Fitting a minibinder to the helix and strand face of an ABM domain

The chemical problem at this site is that greasy and charged groups sit side by side. The target, an ABM domain-containing protein from an unclassified Pseudogymnoascus, presents helices and a neighbouring strand where aromatic and aliphatic side chains mingle with lysines, arginines and exposed glycines. A binder has to cover the nonpolar surface without stranding the charges. All structures and binding effects here are computed predictions, not measurements.

Target sequence: MAVDVIATIYAAPGKVDRVAELLGNHANWVQTNEPRTLRYELKRQVDSKTKVEELVMIETYADMEAIKEHGGTKEFRALGKILKEEGLVTAPTQIRFVKHVAGFSRL

Starting binder, 69 residues: QERVFTAAEIEALVREAHREIAESRARHGQRGPLSREELVANIASYAMQDYGVPDVDKVYEFAYKVVDE

Folding the sequences together gives this model.
Amino acid sequence: MAVDVIATIYAAPGKVDRVAELLGNHANWVQTNEPRTLRYELKRQVDSKTKVEELVMIETYADMEAIKEHGGTKEFRALGKILKEEGLVTAPTQIRFVKHVAGFSRL
Amino acid sequence: QERVFTAAEIEALVREAHREIAESRARHGQRGPLSREELVANIASYAMQDYGVPDVDKVYEFAYKVVDE
């Protein structure tokens, strides 16, 4: 059964663009190398005039094993090392499992 | 270039990840309760990404152990 995830990434003040760049590069790697990661889209608030340092990753995995595979790659660890060494995040990523309640996608 | 972690080291890091997540959630007064599977995923992700622990199976084993206590 596919698993839908909403992840919130807490960028440090002034670092949101750098975090987005790193996560975007990682998403490109995931697209090529993790076929069981079915959706991996980085989003942020539009027209933010406030200090919104949160990014949201919209994710879908084929199953729980695909989540373990994603987290077990050396690329995932390498990204984590950069985030830590450059002081780019202020809190652990929050991961929530979500399921369909209502609505549709034309995508 | 990756160092080898003993089982005891992995468990200790998983317990630290659990503590860091609990402290962060308390500090932010948020985000609603996490289910067992959500909390395990948060702990495991932190241990693998932040502490760089490569042994997925051991990380998950200890994350479930800690959450179930």

Initially, the binder's second helix lies across target Gly71, Phe76, Gly80, Pro92, Ile95 and Phe97, while its third helix meets target Lys68 and Gly72. Each mutant is built on and compared with the parent, meaning the best binder so far.

1. When it comes to Met48Ile, predicted binding stays where it was. In the second helix, methionine rests on target Gly71, whereas isoleucine leans toward target Phe76 and Arg77. Binder Gln49 and Asp50 gain hydrogen bonds, but binder Val56 loses target Gly72. This looks like an even trade, and the parent stays.

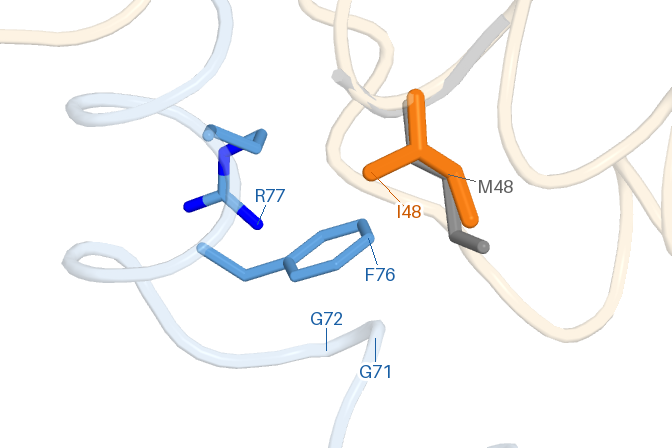
Met48Ile near target Gly71, Gly72, Phe76 and Arg77, with the old side chain gray, the new one orange and target residues blue. Dashes in these pictures mark polar contacts in a single prediction; the description keeps to bonds found in a majority of the models.

2. For Gln49Ile, the computed verdict is detrimental. Both side chains at this second-helix position sit against target Phe76 and Gly80, so the contacts don't explain the loss. Perhaps a short, branched residue fits less comfortably than flexible glutamine while reaching nothing new. The mutation is dropped.

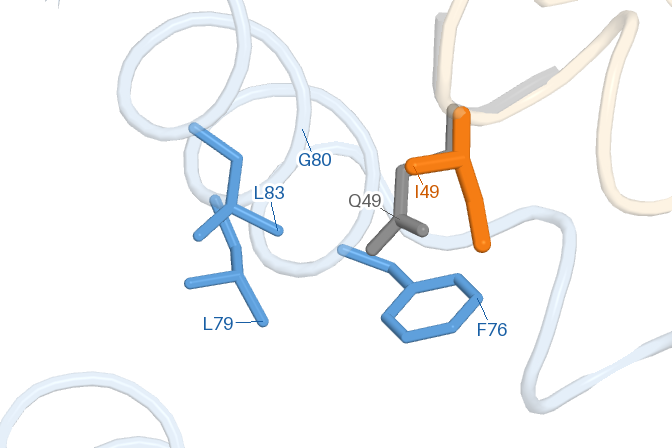
Gln49Ile beside target Phe76, Leu79, Gly80 and Leu83.

3. Gln49Phe has higher predicted affinity than the parent. The ring keeps target Phe76 and Gly80 and extends to target Leu79 and Leu83. Glycine leaves room on a helix surface, and a flat aromatic plausibly fills it while covering the surrounding nonpolar side chains. Given the isoleucine result, reach and shape seem to matter beyond greasiness alone. Elsewhere, binder His28 and Glu37 pick up target Gln94 and Met64, binder Ile21 and Ser24 leave target Pro92, and binder Glu38 loses its hydrogen bond to the backbone of target Phe97. This mutant becomes the parent.

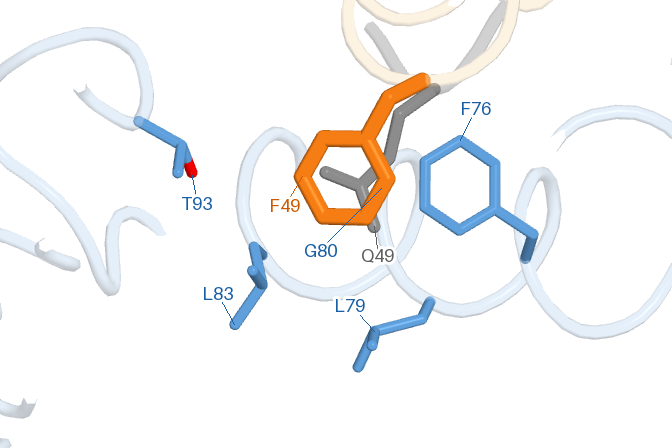
Gln49Phe with target Phe76, Leu79, Gly80, Leu83 and Thr93.

4. Glu38Gln makes modelled binding no different. Early in the second helix, either residue lies against target Phe97. They are nearly the same shape, so the contact probably depends little on charge. The parent keeps glutamate.

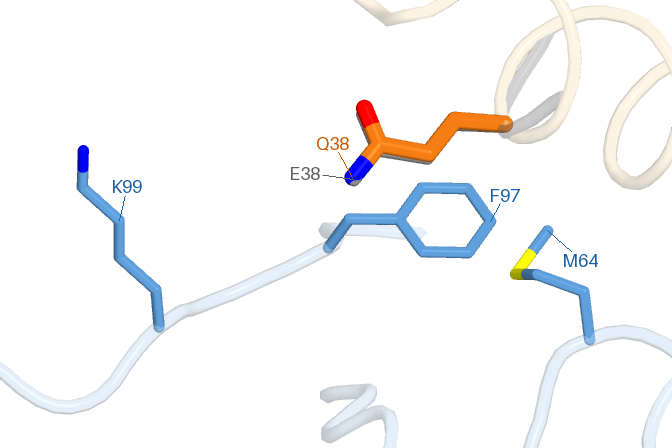
Glu38Gln near target Met64, Phe97 and Lys99.

5. Ala41Pro, compared with the parent, is predicted to reduce affinity. Alanine only grazes target Met64, Ile67 and Phe97, while proline presses on Phe97. Binder Ser24 and Asn42 regain contacts, but binder His28 and Glu37 lose their packing, and the salt bridge from binder Asp57 to target Lys68 goes. Proline lacks the backbone NH that a helix needs, so it may distort the second helix. Alanine stays.

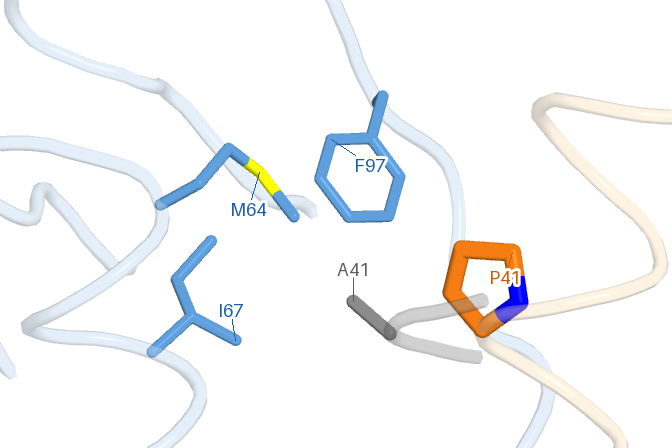
Ala41Pro facing target Met64, Ile67 and Phe97.

6. With Ser45Thr, Pro54Ala and Lys58Leu together, predicted binding gets better. In the second helix, serine hardly reaches target Phe76, whereas threonine, with its extra methyl, settles against it. Loop position 54 touches target Arg77 as either residue, and position 58 in the third helix has no lasting target contact either way. Binder Glu37 slips off target Met64. The threonine is a tempting explanation, but no mutant separates these changes, and all three pass into the new parent.

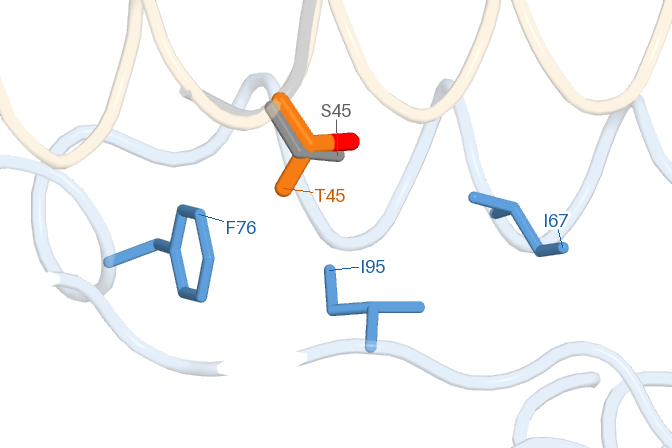
Ser45Thr beside target Ile67, Phe76 and Ile95.

7. Met48Leu comes out as inconsequential in the calculation. Leucine covers target Gly71 as methionine does, and added packing of binder Glu37 on target Met64 and binder Thr45 on target Ile95 brings no net benefit. This spot seems to accept various medium-sized nonpolar residues. Methionine is retained.

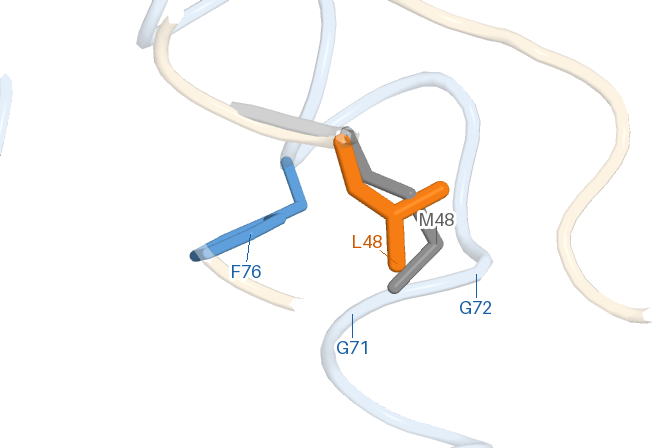
Met48Leu near target Gly71, Gly72 and Phe76.

8. Glu38Gln, now on the updated parent, shows similar predicted affinity. Glutamine again takes over the contact with target Phe97, supporting the idea that this charge is dispensable. It is not carried forward.

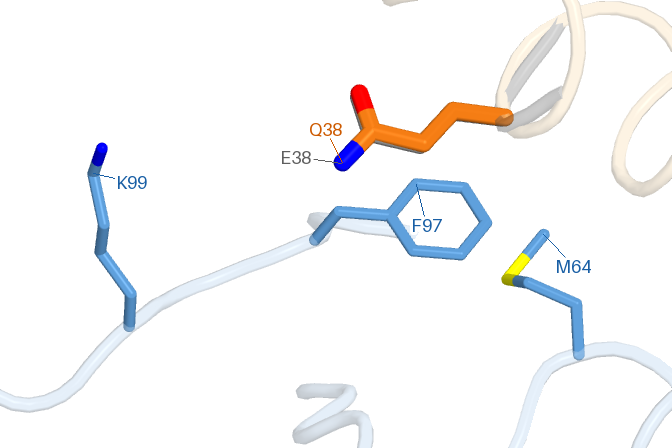
Glu38Gln with target Met64, Phe97 and Lys99.

9. Combining Ala7Pro, Gln30Asn and Leu39Gln leaves computed binding essentially unchanged. Loop residue 30 still hydrogen-bonds to target Gln94, so the shorter amide apparently suffices. Positions 7 and 39, in the first and second helices, stay off the interface, and binder Glu37 regains target Met64. None of the mutations is kept.

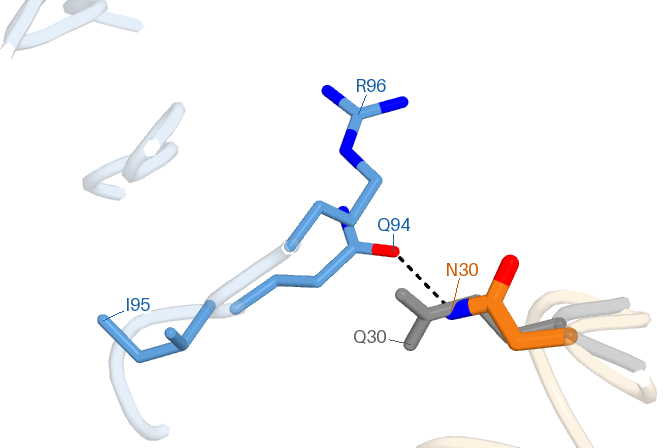
Gln30Asn next to target Gln94, Ile95 and Arg96.

10. The combination of Glu38Gln, Met48Leu and Asp50Asn is predicted to lower affinity. Positions 38 and 48 keep target Phe97 and Gly71, position 50 in the second helix only skims target Lys84 and Pro92 as either residue, and binder Thr45 gains target Ile95. The contacts show no clear cause. The first two mutations are each neutral on this parent, so suspicion falls on Asp50Asn, which may remove a loose attraction to target Lys84. It is not tested alone, however, and the combination could be responsible. The parent stands.

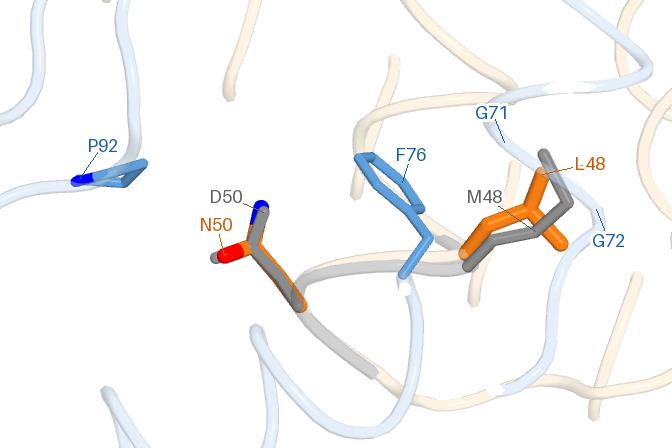
Met48Leu and Asp50Asn with target Gly71, Gly72, Phe76 and Pro92.

11. As for Ile21Val, expected binding holds level. Although this first-helix position touches target Pro92 in the starting design, neither residue makes a persistent target contact here, which probably explains why losing a carbon goes unnoticed. Isoleucine remains.

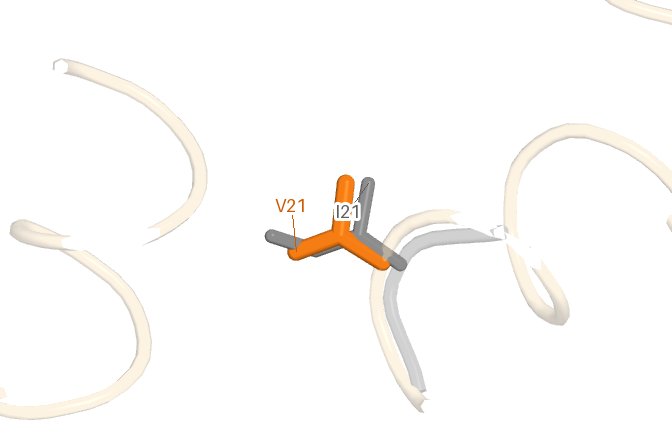
Ile21Val, with no target residue close enough to draw.

12. The modelled verdict on Phe5Tyr is neutral. Both rings sit in the binder's opening loop, off the interface. Binder His28 loses its hydrogen bond to target Tyr10 without evident cost, suggesting that this bond is not decisive. The mutation is set aside.

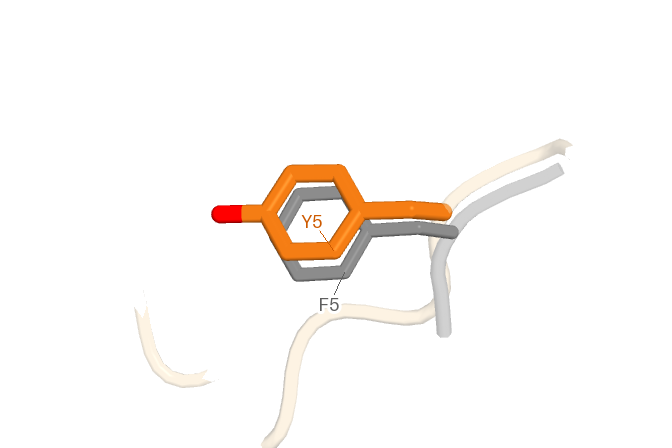
Phe5Tyr, with no target residue near enough to appear.

13. Glu37Asp gives a predicted affinity comparable to the parent's. Near the start of the second helix, both acids merely brush target Met64. A carboxylate has little to offer a methionine, so shortening it probably sacrifices little. Glutamate stays.

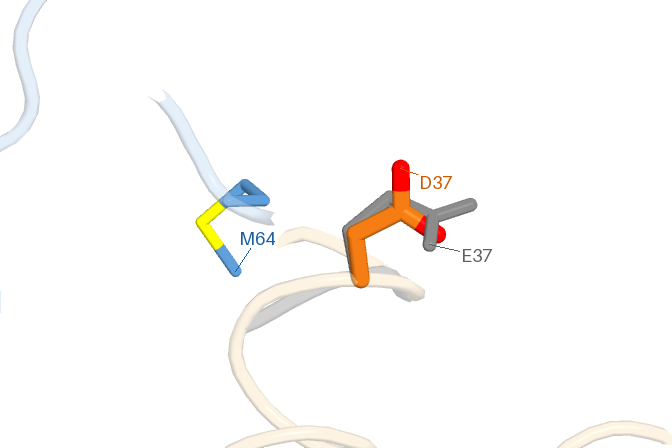
Glu37Asp beside target Met64.

14. Arg3Pro, Glu37Asp and Glu38Gln together make no appreciable difference to computed binding. Position 3 lies in the opening loop without steady target contact, while positions 37 and 38 keep their light touch on target Met64 and their packing on target Phe97, respectively. The parent is unchanged.

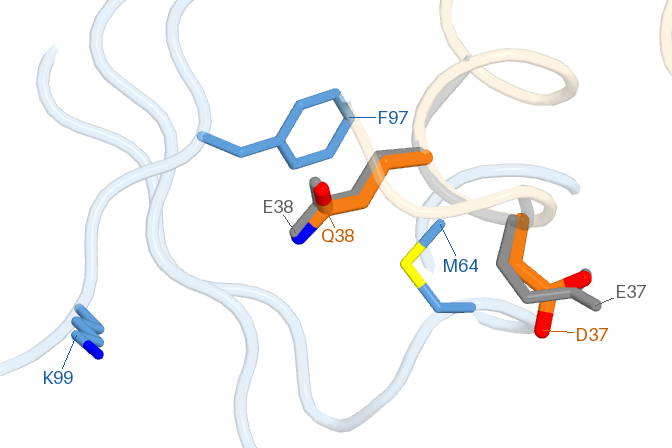
Glu38Gln and Glu37Asp near target Met64, Phe97 and Lys99.

15. The mutant carrying Glu23Ala, Glu37Asp and Glu38Gln is predicted to preserve affinity. First-helix position 23 is off the interface before and after, and the other two still meet target Met64 and Phe97 as in the parent. The binder seems to tolerate losing some negative charge here, but this set is not adopted.

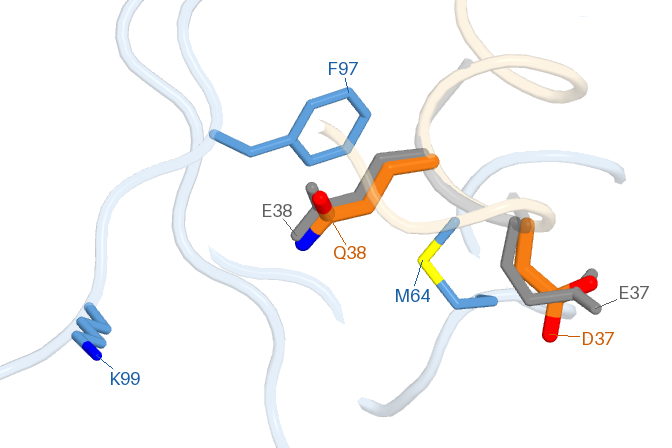
Glu38Gln and Glu37Asp alongside target Met64, Phe97 and Lys99.

16. When it comes to Glu37Leu, predicted binding stays about the same. Leucine packs against target Met64 and Phe97, a natural chemical match where glutamate only skirts Met64, but the whole binder shifts. Binder Ile21 and Ser24 return to target Pro92, binder His28 loses target Tyr10 and Gln94, and binder Arg25 approaches the like-charged target Arg96. The local gain is plausibly cancelled elsewhere, and the parent stays.

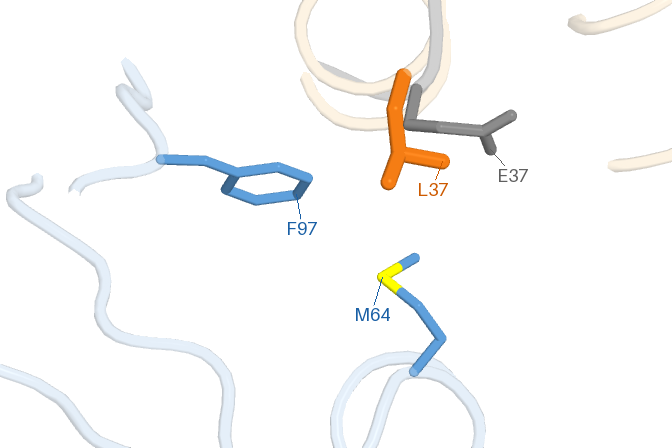
Glu37Leu with target Met64 and Phe97, the old binder overlaid on the new pose.

The best design overall is mutant 6, which carries Ser45Thr, Gln49Phe, Pro54Ala and Lys58Leu. It is predicted to bind better than the starting design, and its modelled interface is confident.

Final binder: QERVFTAAEIEALVREAHREIAESRARHGQRGPLSREELVANIATYAMFDYGVADVDLVYEFAYKVVDE

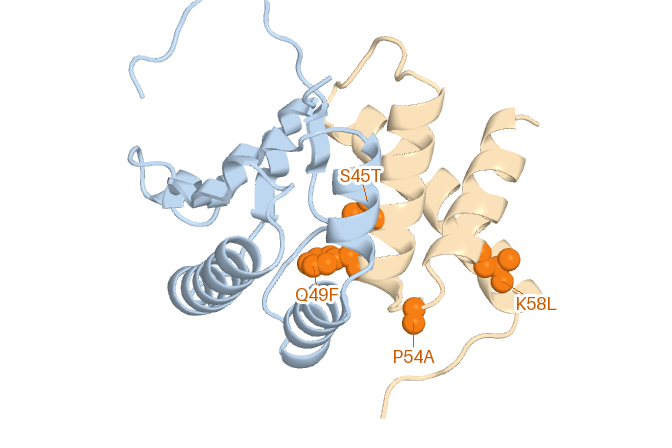
The final complex, with the target pale blue, the binder pale orange and side chains that differ from the start as orange spheres.

So what does this target want? The predictions most clearly favor a large, flat hydrophobe at binder position 49, with phenylalanine spanning target Phe76, Leu79, Gly80 and Leu83. Threonine at binder position 45 adds packing on target Phe76, although its support is shared with Ala54 and Leu58. Binder position 48 accepts methionine, leucine or isoleucine, and position 38 accepts glutamate or glutamine against target Phe97.

Around that centre, the favored model places binder Tyr46 on target Pro92, binder Ala54 on target Arg77, and binder Val56 and Tyr60 on target Lys68. Binder Glu2 and Asp57 pair with target Arg77 and Lys68, and binder His28 and Gln30 hydrogen-bond to target Gln94. Most of these supporting positions are not varied, so their ideal side chains remain open.

The predictions argue against isoleucine at binder position 49, proline at 41 and, less certainly, removing the charge from Asp50. Extra hydrophobic contact at position 37 brings no predicted gain, so judge any new contact by what happens across the whole interface.